Fitting a nanobody to the loops of endoribonuclease L-PSP

A site made of loops rich in proline, glycine, alanine and leucine poses an awkward chemical problem. It offers little charge to pair with, so a binder has to rely on nonpolar packing, exposed backbone groups and the occasional polar side chain. The nanobody (VHH) discussed here faced such a site on endoribonuclease L-PSP from Chaetothyriales. All structures and binding changes below were predicted by computation, and none was measured.

Target sequence: MSDSNGLTKVFTKNACPPAGPYSQAIKAAGQVWVAGQIPADEQGNLVTGSIAQKTEQCCKNLKAILEEAGSGIEKTVRIGVFLSDMQYFKEMNGEYEKWFTHKPARTCVAVKQLPLGVDVEIEAIAIQ

Starting nanobody: EVQLVESGGGLVRAGGSLRLSCAASLRIPRSWIQLLGWFRQDPGKEREFVAAIPAFANIQSYPDSVKGRFTISKDNARNAVYLQMNNLKPEDTAVYYCAVGFSLYVAAEDWNYWGQGTQVTVSS

Numbering runs sequentially along each chain, without an antibody numbering scheme. At the start, binder P54, I59 and S61 in CDR2 and L104 and V106 in CDR3 gathered around target L116. Binder Y105 lay along target Q113 to P115, while binder A107 and D110 hydrogen bonded to Q113.

The first design combined L35N in CDR1 with N58G in CDR2 and gave a large predicted loss against the start. Binder L35 had only grazed target L116, and N58 had brushed target Q43 and G44. The variant could not be placed confidently. Such light contacts hardly explained the loss, so the nanobody's own packing or loop shape may have suffered.

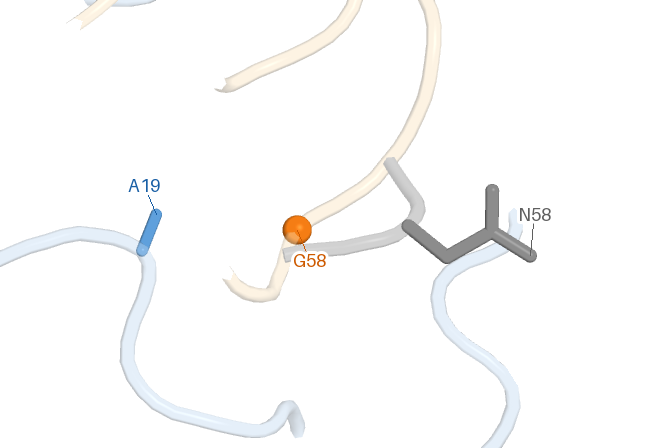
N58G near target A19, with the variant overlaid on the earlier pose, the old side chain in gray, the new residue in orange and the target in blue. Throughout, dashed lines are the polar contacts of just the one model drawn; the text counts only contacts that most of the models share.

With P54K in CDR2 and Y105A in CDR3, computed binding went down sharply. Binder P54 had rested against target L116, and Y105 had covered target Q113, L114 and P115. No reliable pose emerged. Either a charge beside a leucine or the removal of a broad aromatic surface could have been responsible.

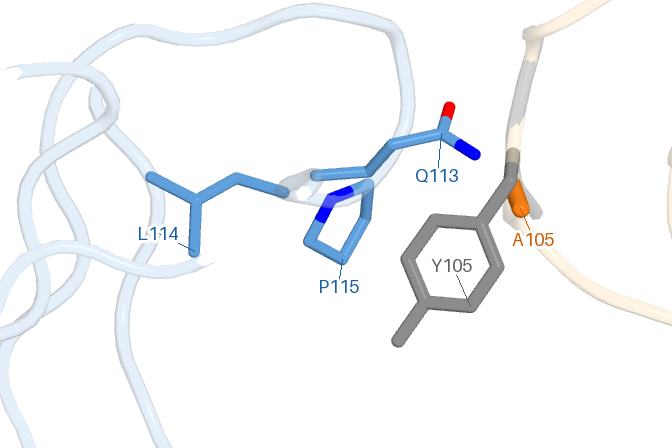
Y105A overlaid on the earlier pose, with target Q113, L114 and P115.

Pairing I59L in CDR2 with D110V in CDR3 made the modelled interaction much weaker. Binder I59 had nestled among target C16, G44, L46 and L116, and a valine side chain could not reproduce the hydrogen bond from D110 to target Q113. The new arrangement was too uncertain to interpret, and the start remained the best design so far.

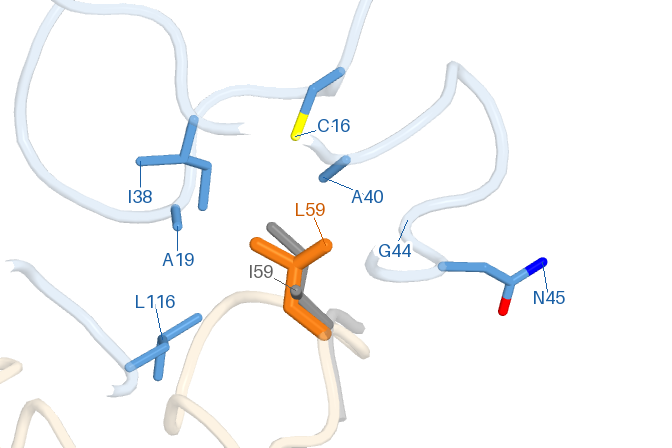
I59L among target residues including C16, G44 and L116.

F56L in CDR2 and V106I in CDR3 together produced a predicted gain. Binder F56 had skimmed target P18, whereas L56 settled against target G20. Binder I106 kept the contact with target L116 and reached G117 too. Glycine leaves its backbone accessible, so both aliphatic side chains may have fitted more closely, though neither edit was tested alone. Both were carried forward.

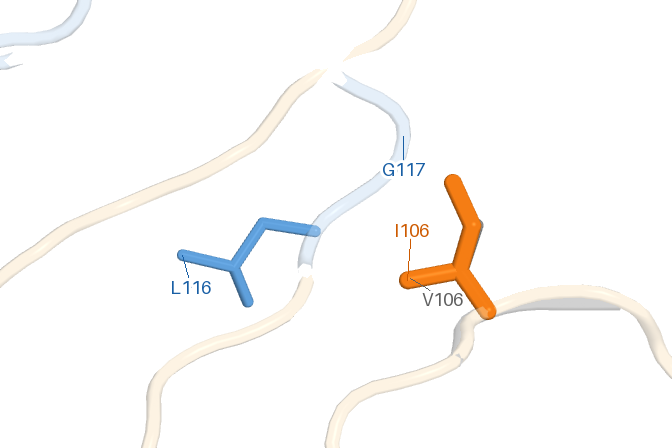
V106I beside target L116 and G117.

On that background, I59V with D110E made the modelled interface deteriorate. Binder V59 still met target G44, L46 and L116 but no longer reached C16. Binder E110 kept the hydrogen bond to target Q113 and added packing against it. Valine may have filled its space less well, or the longer glutamate may have been costlier to hold still.

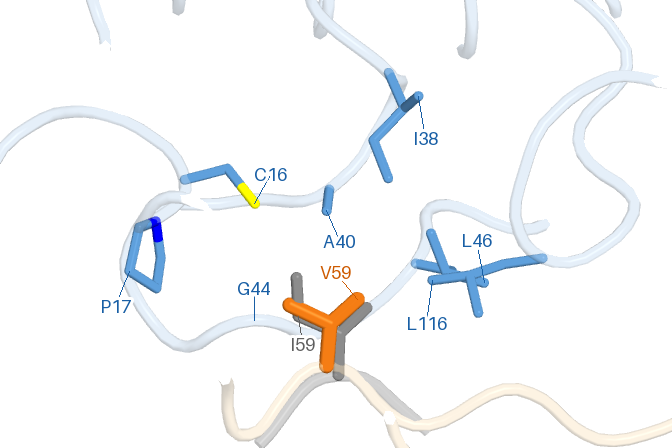
I59V with target residues including C16, G44, L46 and L116.

A design carrying I59L and the CDR3 edit L104E showed a large predicted loss. Binder L59 lost touch with target C16. Binder L104 had been lying against target A19 and P115; glutamate retained P115 and the backbone hydrogen bond with target L116 but gave up A19. A carboxylate probably suited this nonpolar spot poorly, although its share of the loss was unknown.

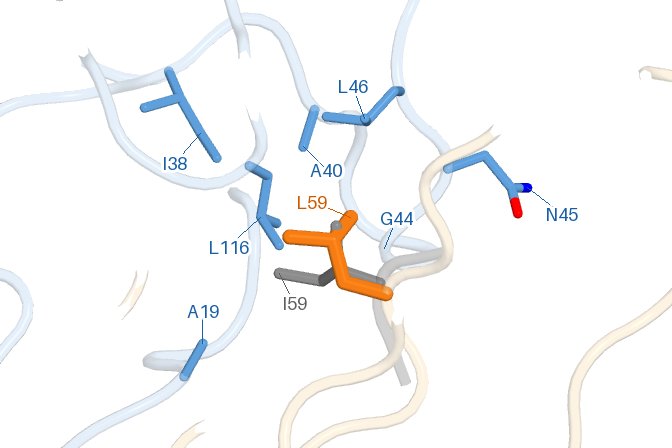
I59L with nearby target residues including G44, L46 and L116.

When L35F was combined with L104I, computed binding went far down. Binder L35 had sat at the fringe of target L116, while L104 had supplied both packing and a backbone hydrogen bond. The variant had no dependable placement. Extra bulk at 35 or branching next to the backbone at 104 might have disturbed the fit, even though both replacements were hydrophobic.

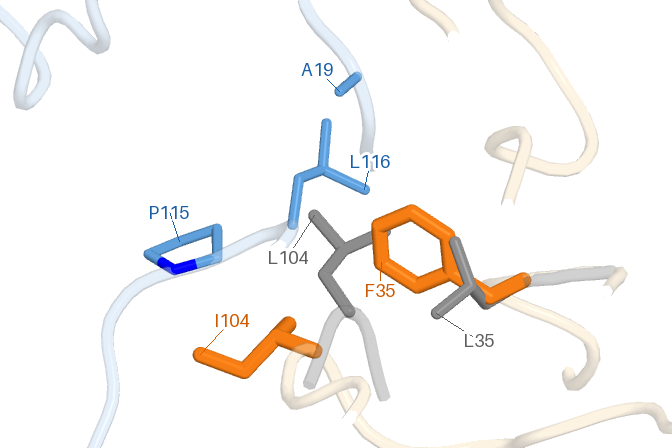
L104I and L35F superimposed on the earlier pose, with target A19, P115 and L116.

L35V plus L56P left the modelled interaction far weaker. Binder V35 made no lasting target contact, and P56 only brushed target A19 and G20, where leucine had packed against G20. Proline restricts the backbone and removes an amide hydrogen, so it may have reshaped CDR2, while valine may have given the loops less support.

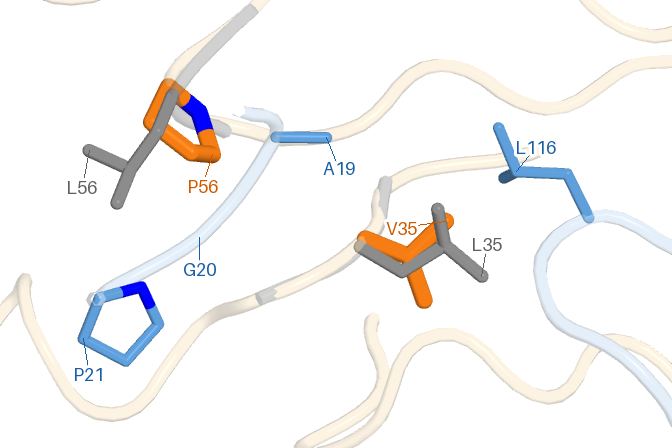
L56P and L35V with target A19, G20, P21 and L116.

The modelled interface deteriorated badly with A57Y in CDR2 and Y105L in CDR3. Binder A57 had sat against target A19, and Y105 along target Q113 to P115. No trustworthy pose was found. Tyrosine may have been too large for the alanine's place, and leucine may have been a poor substitute for a flat ring.

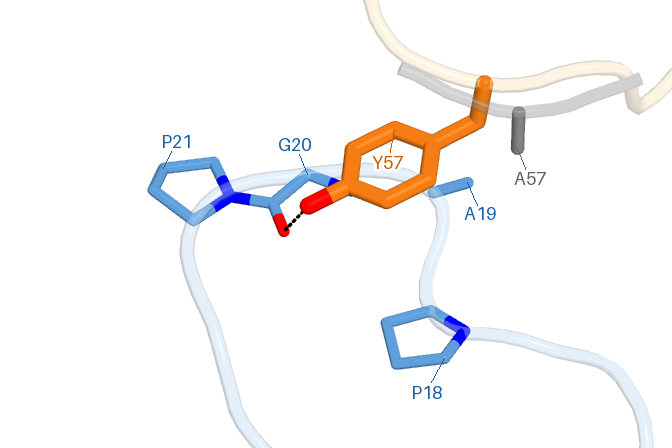
A57Y beside target P18, A19, G20 and P21.

Y105F and A107G, both in CDR3, left computed binding about the same. Binder F105 covered target Q113, L114 and P115 as tyrosine had, suggesting that the hydroxyl was dispensable. Binder G107 made a backbone hydrogen bond to target Q113, which A107 only grazed in this background. Neither edit was kept.

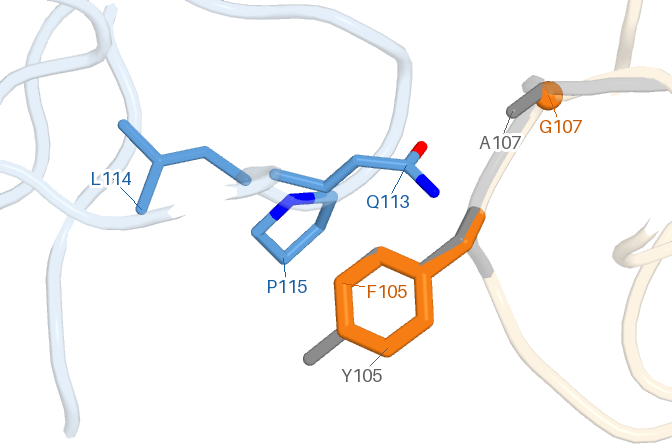
Y105F and A107G alongside target Q113, L114 and P115.

Introducing L104F and I106F into CDR3 brought a large predicted loss. Binder L104 had fitted against target A19 and P115, and I106 against target L116 and G117. With phenylalanines there, the complex could not be modelled with confidence. One or both rings probably needed more room than the target loop allowed.

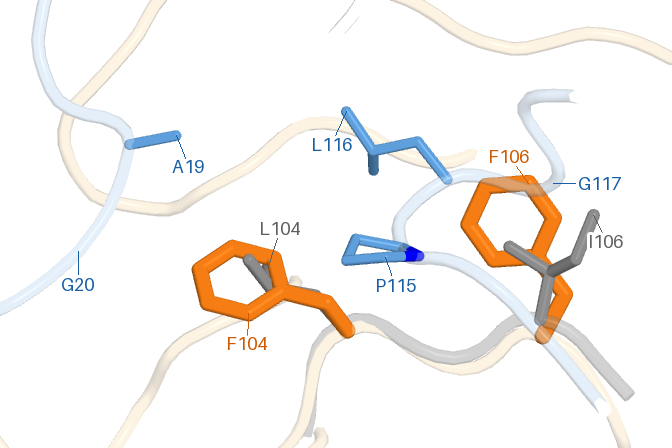
L104F and I106F with target A19, G20, P115, L116 and G117.

With L56A and D110L, the modelled interface improved. Binder A56 traded packing on target G20 for light touches along P18 to G20, and L110 merely brushed target Q113, giving up the hydrogen bond. Those local changes did not explain the gain. Elsewhere, however, binder Q34 in CDR1 began packing against target P21, so the nanobody may have settled differently. This became the best design so far.

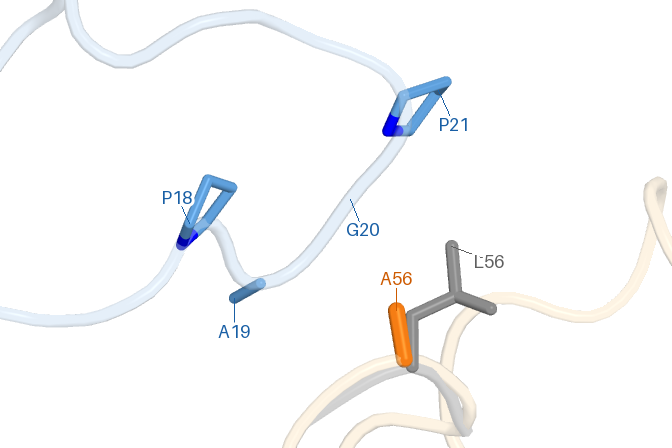
L56A next to target P18, A19, G20 and P21.

Adding W32R in CDR1 and L110S in CDR3 sent computed binding up. Binder S110 hydrogen bonded to target Q113, and binder A107 regained its backbone bond to the same residue. A small hydroxyl side chain plausibly suited the glutamine amide. Position 32 had no persistent target contact before or after, but an indirect contribution could not be excluded. Both edits were carried forward.

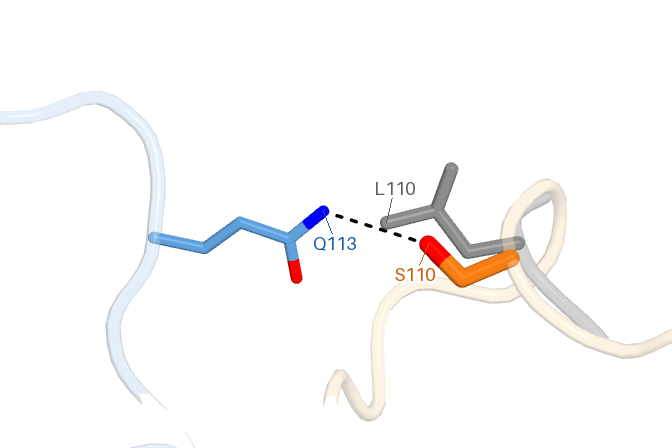
L110S beside target Q113.

L35R together with I106F made the modelled interaction much weaker. Binder L35 had been marginal to target L116, while I106 had lain against L116 and G117. The variant's position was unresolved. As before, phenylalanine at 106 may have crowded the loop, and arginine may have disrupted nonpolar packing around 35.

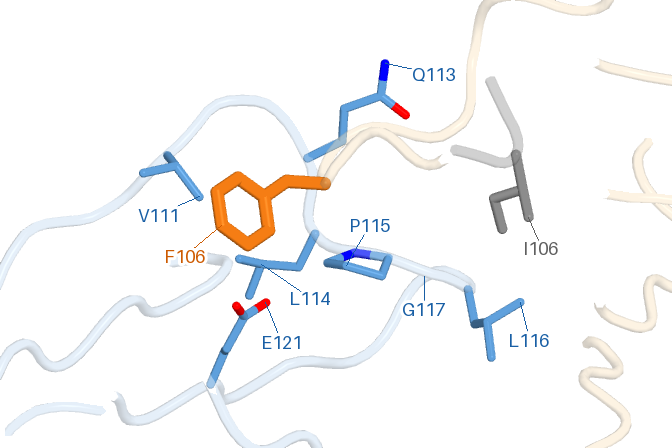
I106F overlaid on the earlier pose, with target residues including P115, L116 and G117.

The CDR2 edits A56S and N58A resulted in a predicted loss. Binder S56 replaced alanine's light touches with a hydrogen bond to the backbone of target A19, and binder A57 regained packing there. Binder A58 still grazed target G44 but no longer Q43. The contacts gave no clear reason for the decline, a reminder that a new hydrogen bond need not repay the cost of displacing water.

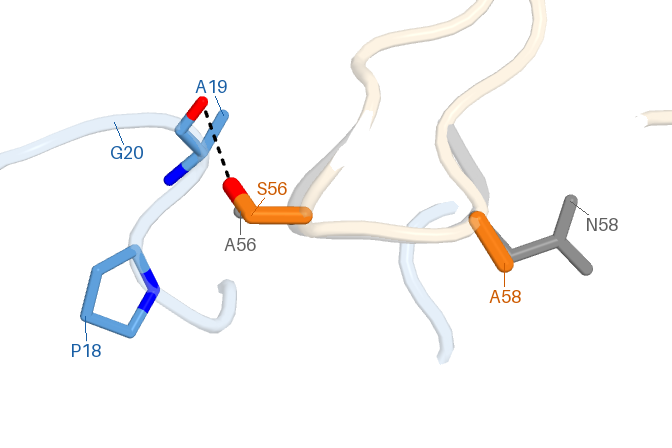
A56S and N58A with target P18, A19 and G20.

Computed binding went down with L104V and S110T. Binder V104 kept target P115 and the backbone bond with L116 but fell short of A19. Binder T110 only grazed target Q113, and binder A107 lost its bond there as well, although A57 picked up packing on target A19. Shorter reach at 104 and an extra methyl group at 110 were both plausible causes.

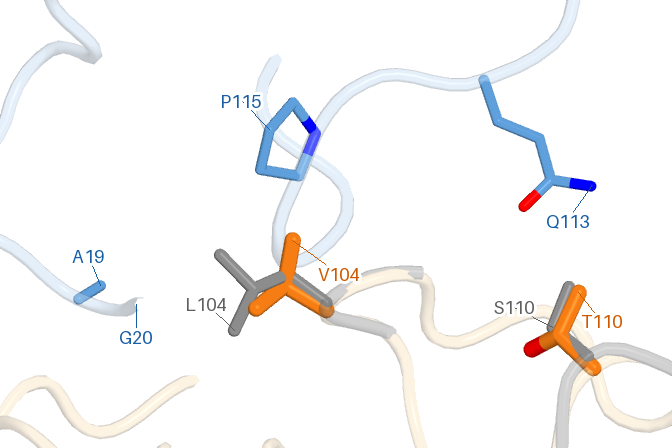
L104V and S110T with target A19, G20, Q113 and P115.

Combining I59L with S110N weakened the modelled interaction. In the best design so far, binder I59 met target G44, L46 and L116; leucine exchanged L46 for C16. Binder N110 preserved the hydrogen bond to target Q113, and A57 gained contact with target A19. The altered branching at 59 seemed the likelier cause, though it was not isolated.

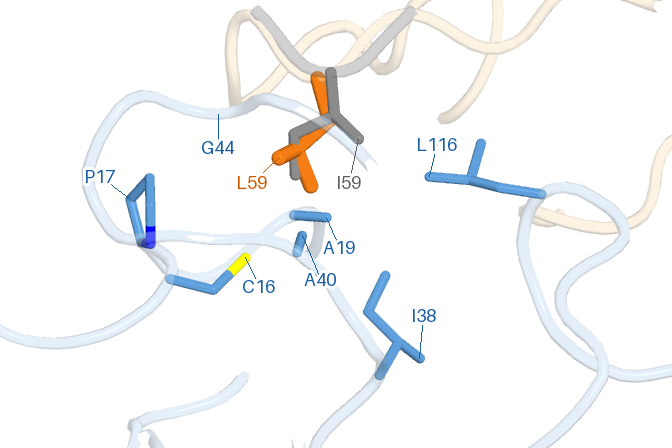
I59L surrounded by target residues including C16, A40, G44 and L116.

Q34Y in CDR1 with I59Q in CDR2 caused the modelled interface to deteriorate greatly. Binder Y34 reached target G20 as well as P21. Binder Q59 kept isoleucine's partners, added target C16, and hydrogen bonded to the backbones of P17 and G44, while binder A57 gained target A19. However, binder L104 lost its packing on target P115, and S110 lost its bond to target Q113. Gains on one side may have pulled CDR3 out of position on the other.

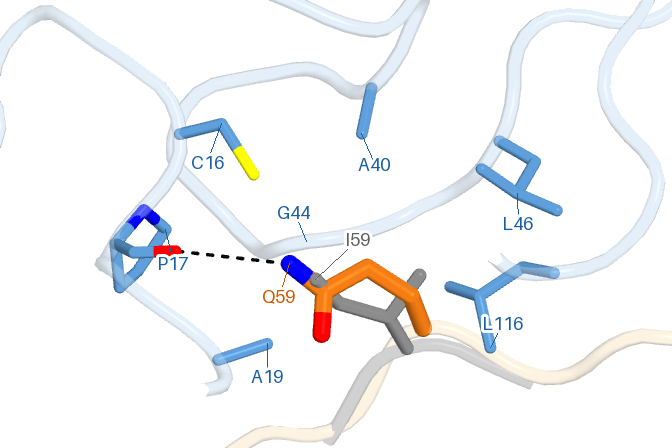
I59Q with target residues including C16, P17, G44, L46 and L116.

The overall best design carried W32R, F56A, V106I and D110S relative to the start. It showed a large predicted gain over that design, and its interface was modelled with confidence.

Final nanobody: EVQLVESGGGLVRAGGSLRLSCAASLRIPRSRIQLLGWFRQDPGKEREFVAAIPAAANIQSYPDSVKGRFTISKDNARNAVYLQMNNLKPEDTAVYYCAVGFSLYIAAESWNYWGQGTQVTVSS

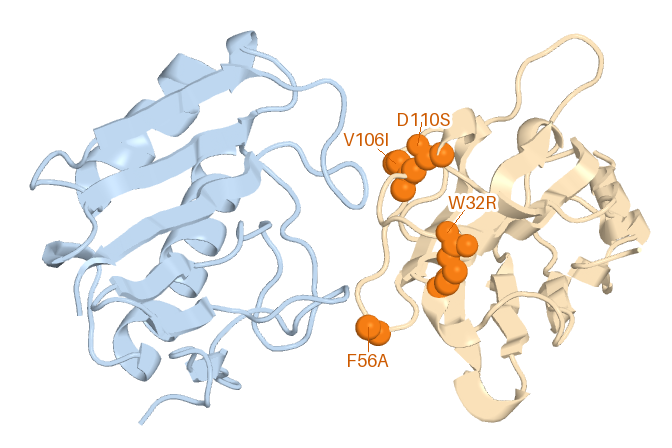
The whole final complex, with the target pale blue, the binder pale orange and side chains that differ from the start as orange spheres.

The predictions favored a binder that enclosed target L116 with nonpolar side chains of the right shape: proline at binder position 54 and isoleucine at 59 and 106. Binder S61 and the backbone of L104 hydrogen bonded to that leucine's backbone, while the L104 side chain bridged target A19 and P115. Binder position 105 suited an aromatic ring, either tyrosine or phenylalanine. At the edges, the favored combination was binder Q34 against target P21, a small alanine at 56, and serine at 110 joining the A107 backbone in holding target Q113.

Because edits came in pairs, the warnings about single positions remained inferences. The predictions disfavored every design that replaced binder L35, I59 or L104, even conservatively, along with those that put lysine at 54, proline at 56, a large ring at 57 or 106, a smaller residue at 58, or a nonaromatic one at 105. Overall, they favored preserving the close fit around target Q113 to G117 over collecting extra hydrogen bonds on the neighbouring loops.